# Fitting a minibinder to the strands of a Planifilum fulgidum proteinase inhibitor

The starting design was an 84-residue minibinder that paired three of its strands with strands of the target and laid a helix alongside. The target was an intracellular proteinase inhibitor from Planifilum fulgidum, possibly a single domain of it. Every structure and binding effect described here was computed, not measured.

Target: MAFRLTLENVGESPVRLTDQRARLSVGYLKEEQGVWEQELDALAGVTIPPGKSVQATATWRVDVPPGKYMVFLKGLTFSADGKQKLQDVGLGLFFVP

Starting design: GAYRIEGNTVTAELDLPIRDDETGEIIDYRFLRLEVELEDPNYIFIPFFMAIDTSTATPEEYRAWLERVRQAALEALEEYERSQ

Modelled complex:
Amino acid sequence: MAFRLTLENVGESPVRLTDQRARLSVGYLKEEQGVWEQELDALAGVTIPPGKSVQATATWRVDVPPGKYMVFLKGLTFSADGKQKLQDVGLGLFFVP
Amino acid sequence: GAYRIEGNTVTAELDLPIRDDETGEIIDYRFLRLEVELEDPNYIFIPFFMAIDTSTATPEEYRAWLERVRQAALEALEEYERSQ
């Protein structure tokens, strides 16, 4: 199974992803601790020019019981025009059959 | 933020406000578009989008945000199950 993430700069100024490595994290619906996590090195230390994109892939050989799981992107750090933002993002649920 | 779903793909926009150097007022936004794709048909993906700025969030605010994310997930799951 693979998660493919694309960050596209749809603005008019360069966007810099800092050296902090964002992580794709999967966990149980009601627990804070994840059951799987992968750092996304492709999203660290790059500058995205206007109209351009950067991609990252997280590949997981699923090794957890059937059930419902939460997906997060954690630690996404980016800046433009001297301002910086650090975000965690809830992305959805997925089902392991 | 606004988002859309096409099959197993969610697309959402991340805003970064741009401020006037002299007044500090927001004068524009710059957009990062985040697209997430799950390619395996054996997994059902029910996407939503909910972000938090963790540079300023307290541990209590972060936990409250997690509860809102979980509540959104439960609502999305109920809607999905109702549509089956």

Each round mutated the template, meaning the best design so far. Residues belong to the binder unless marked as the target's.

## The binder's strands

The first round changed L to E at position 16 and D to S at position 53, and predicted binding was on par with the template. L16, on strand 2, had packed against target F78, A80 and K85, whereas glutamate made no lasting contact. Position 53 only grazed the target either way. The starting design remained the template.

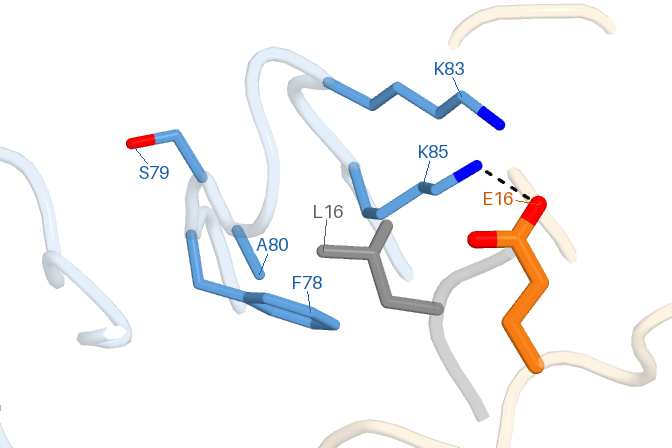
L to E at position 16 near target F78, A80 and K85, with the old side chain gray, the new one orange and target residues blue. These views use one predicted model apiece and draw its polar contacts as dashes; the text follows the consensus of the predictions, so the two can differ.

Bearing I to F at position 46 and S to T at position 55, the binder was predicted to bind with unchanged strength. On strand 4, F46 kept the backbone bond to target L93 and added packing on it, while T55 hydrogen-bonded to the backbone of target L86. Contacts slipped elsewhere, perhaps offsetting this, and the template stayed.

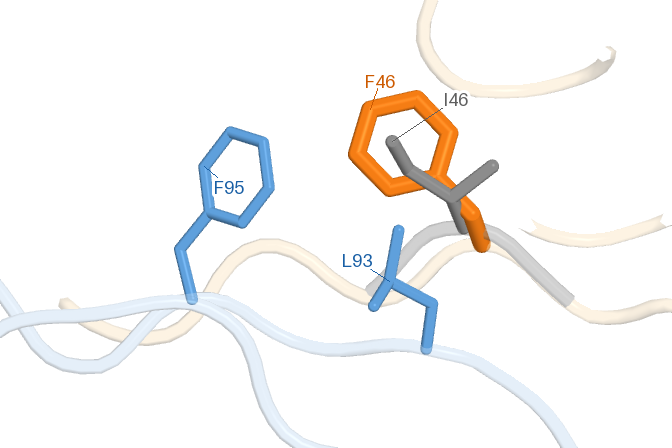
I to F at position 46, with target L93 and F95.

With L to I at position 34 and D to N at position 53, modelled affinity stayed level. L34, on strand 3, had rested on target L5 and L7, and isoleucine, which branches closer to the backbone, made only glancing contact. N53 remained peripheral. Neither was kept.

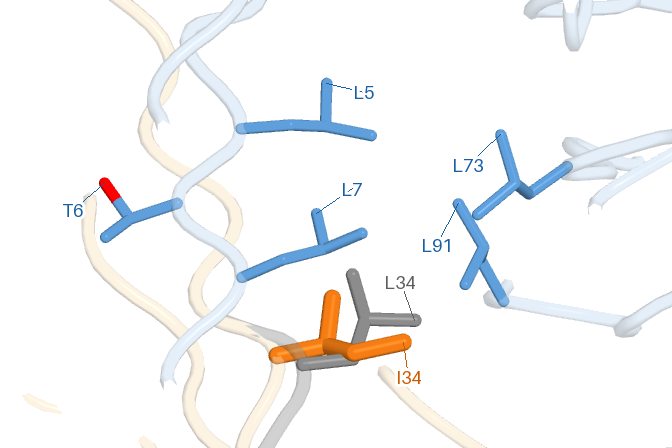
L to I at position 34, with target L5, T6 and L7.

Next came L to W at position 14 and T to E at position 54, whose computed binding matched the template's. W14, like leucine, merely brushed the target. E54 lost threonine's extra hydrogen bond to target L86 but preserved the backbone pairing and packing, which may have sufficed. The template was unchanged.

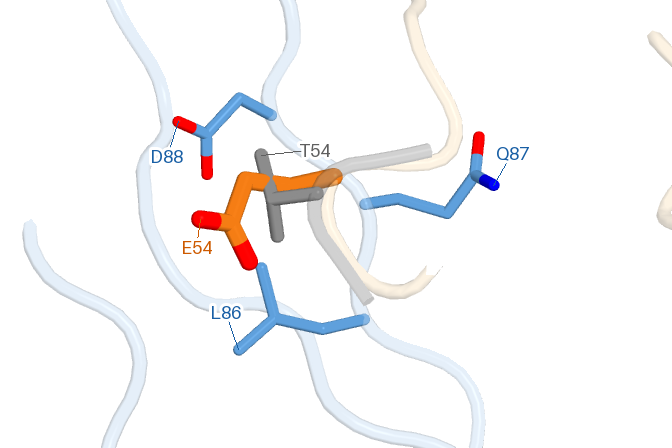
T to E at position 54, with target L86, Q87 and D88.

Carrying F to N at position 45 and I to V at position 46, the binder was predicted to bind less strongly. F45 had covered target V71, L91, G92 and L93, a greasy patch that small, polar asparagine hardly reached. V46 shifted its packing from target F95 to L93. Losing the ring was the likelier cause, though it was not isolated, and both mutations were dropped.

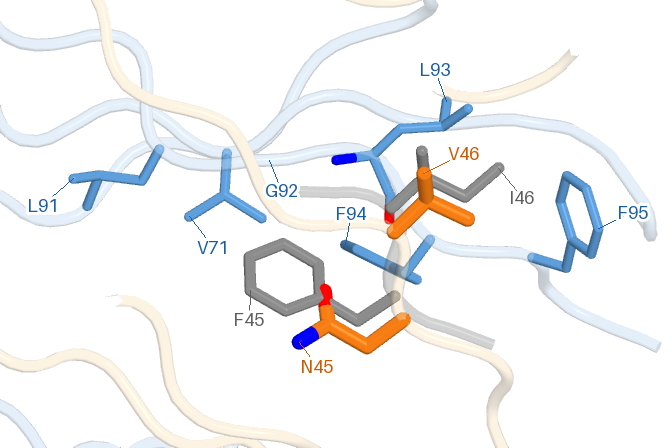
F to N at position 45 and I to V at position 46, with target V71 and L91 through F95.

## The loops and their neighbours

After E to L at position 39 and F to I at position 48, expected affinity rose. Loop residue E39 had formed a salt bridge with target R4. Leucine instead packed on target A2 and R4 and made a backbone bond to A2, plausibly extending the strand pairing. I48 kept its backbone bond to target L91 but stopped packing on target G90. The pair became the template.

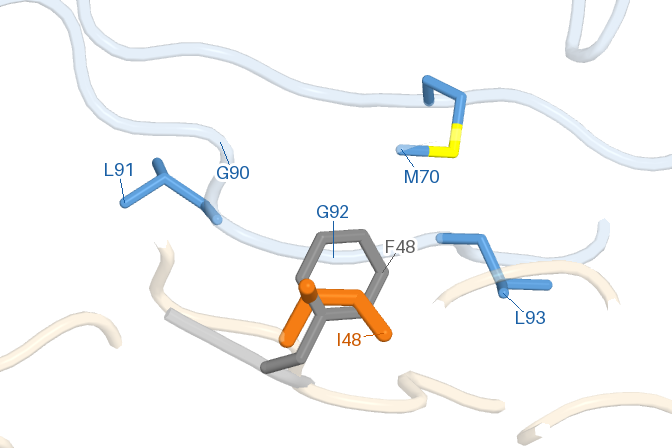
F to I at position 48, with target G90, L91 and G92.

The following round tried L to N at position 16 and F to Y at position 31, and predicted binding was comparable to the new template's. N16 let go of target F78 and Q87. Y31 traded packing on target V10 for target F78, A80 and D81, hydrogen-bonding to D81, while R30 lost its salt bridge there. The exchanges seemed to balance, and neither mutation was retained.

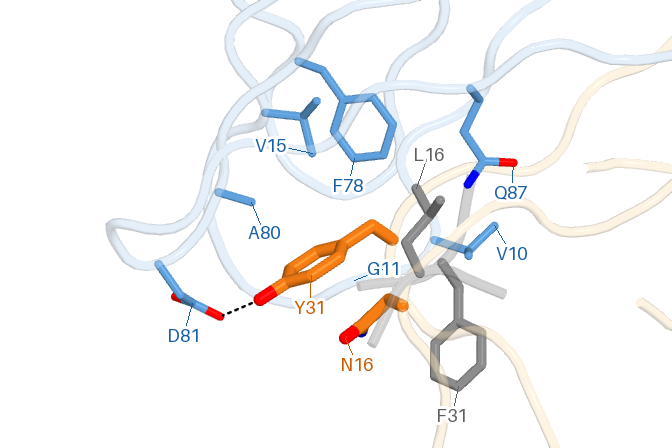
F to Y at position 31 and L to N at position 16, with target V10, F78, A80 and D81.

Given F to D at position 31 and L to S at position 34, the binder bound less strongly in the model. D31 kept the backbone bond to target V10 but no longer packed on it, and S34 scarcely reached target L5 and L7. Making both strand 3 positions small and polar probably removed too much hydrophobic cover, so the template stood.

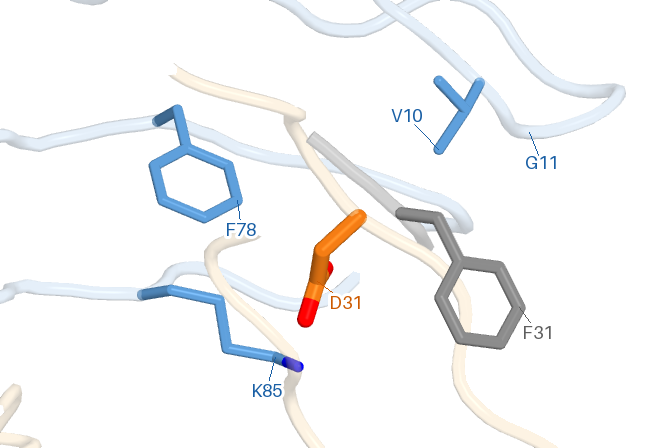
F to D at position 31, with target V10 and F78.

With M to A at position 50 and R to Y at position 68, predicted affinity held steady. Position 50, on strand 5, met target G90 through its backbone, which alanine did equally well. Helix position 68 had no consistent target contact with either residue. Both were set aside.

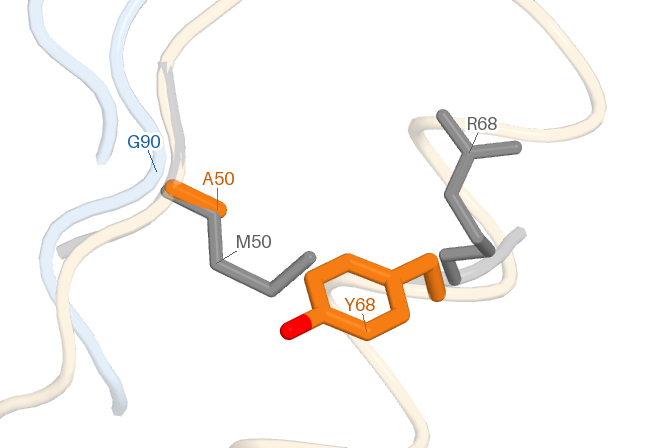
M to A at position 50 and R to Y at position 68, with target G90.

For L to R at position 16 and D to N at position 40, computed binding was again about equal to the template's. R16 lost leucine's packing on target F78 and Q87, and N40 lost a faint contact with target M1 and A2. Position 16 evidently tolerated polar residues, although these were not kept.

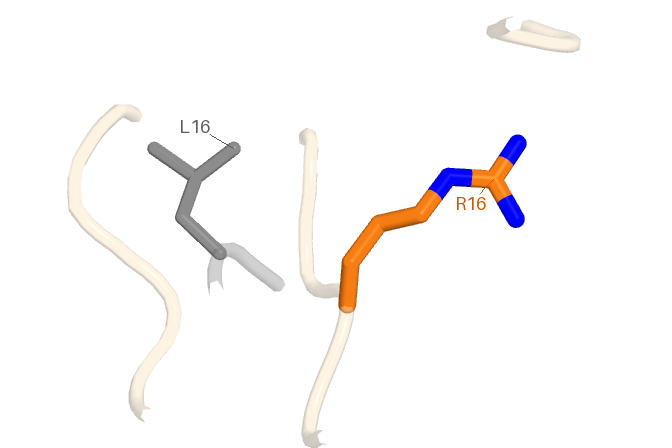
L to R at position 16, with the old binder laid onto the new pose and no target residue close enough to draw.

## The helix and the paired strands

The V to A mutation at position 36, with R to K at position 70, left expected affinity level. A36 packed on target F3 rather than L91. On the helix, R70 had hydrogen-bonded to the backbone of target L29 and E31, whereas lysine only skimmed that loop. Those bonds appeared dispensable, and the template stayed.

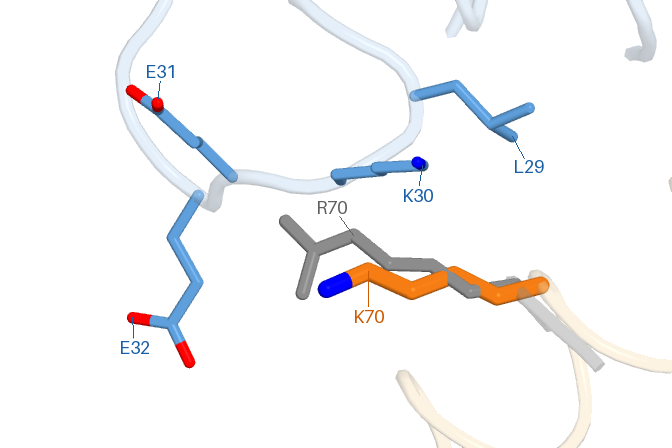
R to K at position 70, with target L29 through E32.

With L to I at position 39 and A to P at position 51, predicted affinity climbed. I39 made the same contacts with target A2 and R4 as leucine, and P51, like alanine, lay only loosely against target Q87 through V89. These contacts did not explain the gain, though both residues may have restricted the backbone usefully. Elsewhere, D15 gained a backbone hydrogen bond and a salt bridge with target K85. This became the template.

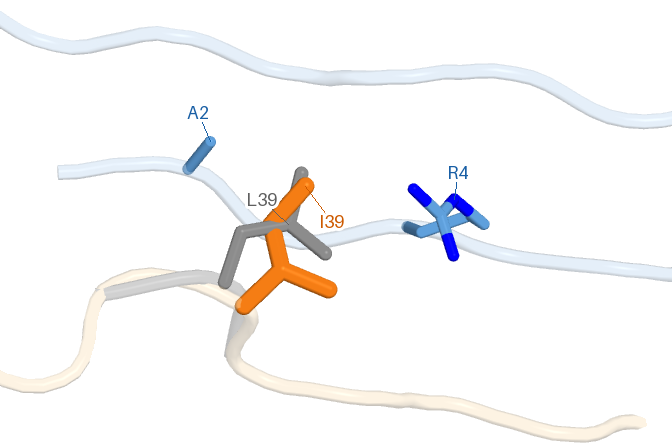
L to I at position 39, with target A2 and R4.

Another round combined I to F at position 48 with A to G at position 73, and modelled binding was on par with the template. The restored ring added packing on target M70 and G90, while G73 gave up alanine's packing on target M70 and L93. Glycine also tends to loosen helices, so the effects may have cancelled. The pair was discarded.

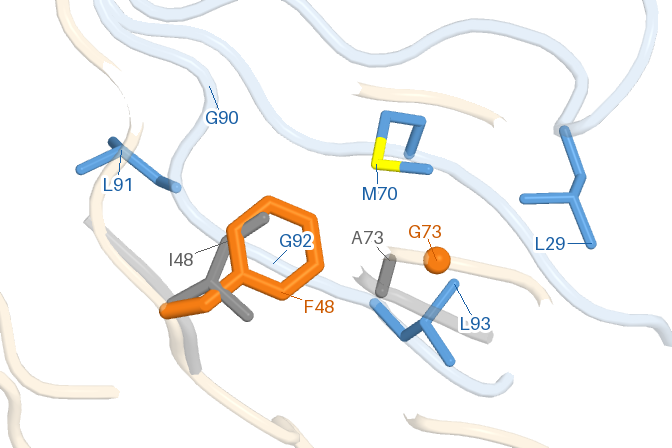
I to F at position 48 and A to G at position 73, with target M70 and G90 through L93.

Bearing I to F at position 48 and M to V at position 50, the binder was predicted to bind more strongly. F48 spread across target G90, L91 and G92, where the glycines left room for a flat ring. V50 kept the backbone bond to target G90, and valine generally suits strands. Neither could be credited alone, and both entered the template.

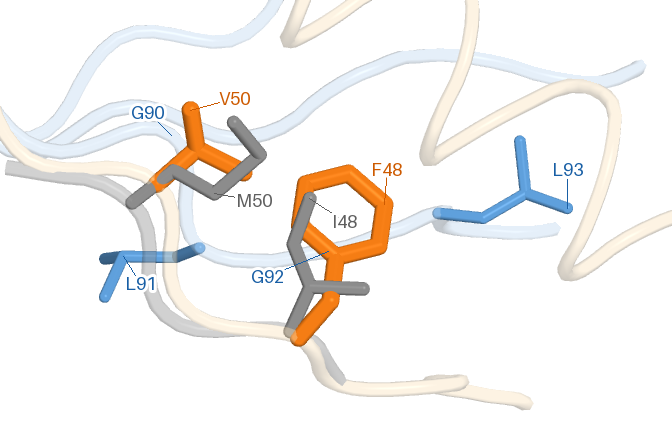
I to F at position 48 and M to V at position 50, with target G90 through L93.

## The flanks of the interface

With L to T at position 14 and T to L at position 54, expected affinity sank. L14 had by now been packing on target F78 and Q87, and threonine replaced that with a hydrogen bond to Q87. L54 packed more widely but lost the extra hydrogen bond to target L86. Since E54 had lost it without penalty, position 14 was the likelier cause. The template stayed.

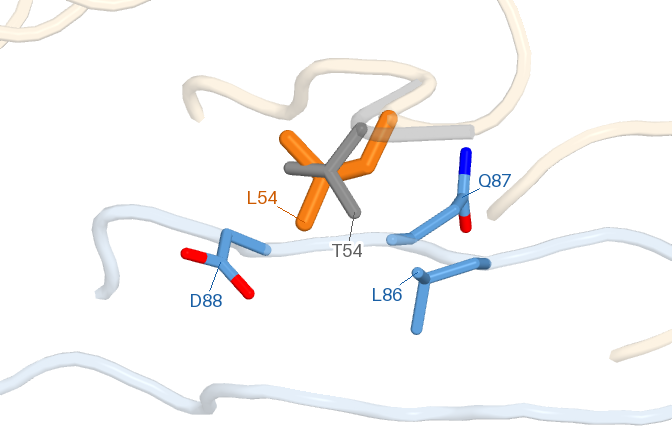
T to L at position 54, with target L86, Q87 and D88.

For R to A at position 33 and F to L at position 48, predicted binding was weaker than the template's. A33 kept its backbone pairing but lost the salt bridge to target E8 and packing on target V10. L48 no longer covered target G90 and L91. Either loss could have mattered, and neither mutation was kept.

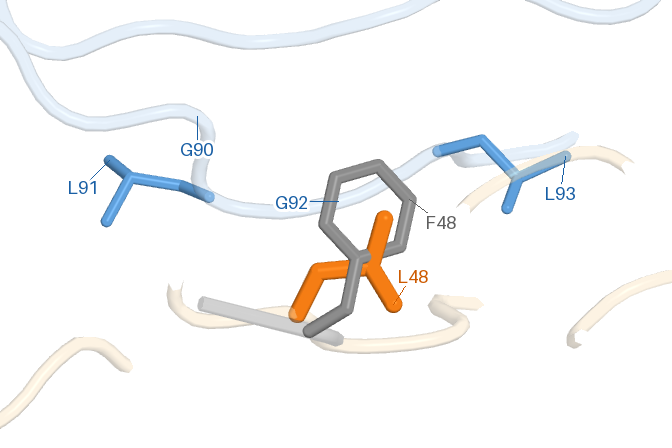
F to L at position 48, with target G90 through L93.

Carrying D to E at position 21 and N to D at position 42, the binder bound less strongly in the prediction. Loop residue D21 had formed a salt bridge with target K83, which the longer glutamate failed to hold, suggesting that geometry mattered as well as charge. Position 42 only brushed target P97 either way. Both were dropped.

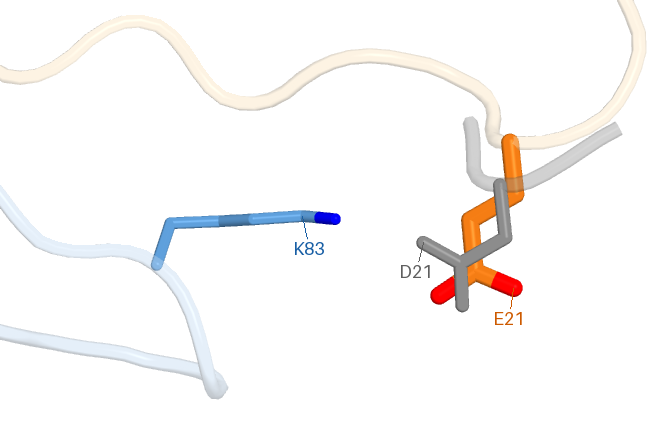
D to E at position 21, with target K83.

## What the target wants

The best design carried E to I at position 39, M to V at position 50 and A to P at position 51. It was predicted to bind far better than the start, with a confidently modelled interface.

Final design: GAYRIEGNTVTAELDLPIRDDETGEIIDYRFLRLEVELIDPNYIFIPFFVPIDTSTATPEEYRAWLERVRQAALEALEEYERSQ

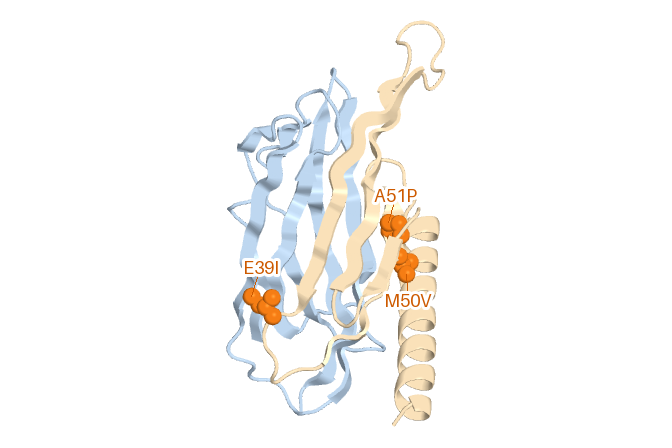
The whole final complex, with the target pale blue, the binder pale orange and side chains that differ from the start as orange spheres.

The predictions favored a binder built on backbone pairing: positions 33 to 39 along target A2 to E8, and positions 44 to 54 along target L86 to F95. Over that frame they favored aromatic rings at 45 and 48 around target L91 and G92, hydrophobic residues at 14, 31 and 34, and the combination of I39, V50 and P51. Charges sat best at the rim, with R33 facing target E8, D15 facing target K85 and D21 facing target K83. The helix added hydrophobic cover, including W65, L66 and V69 on target F72, though those positions were never varied.

Positions 16, 53, 68 and 70 looked tolerant. The changes to avoid, each inferred from paired mutations, were small polar residues at 14, 31, 34 or 45, removal of the arginine at 33, and a longer acid at 21.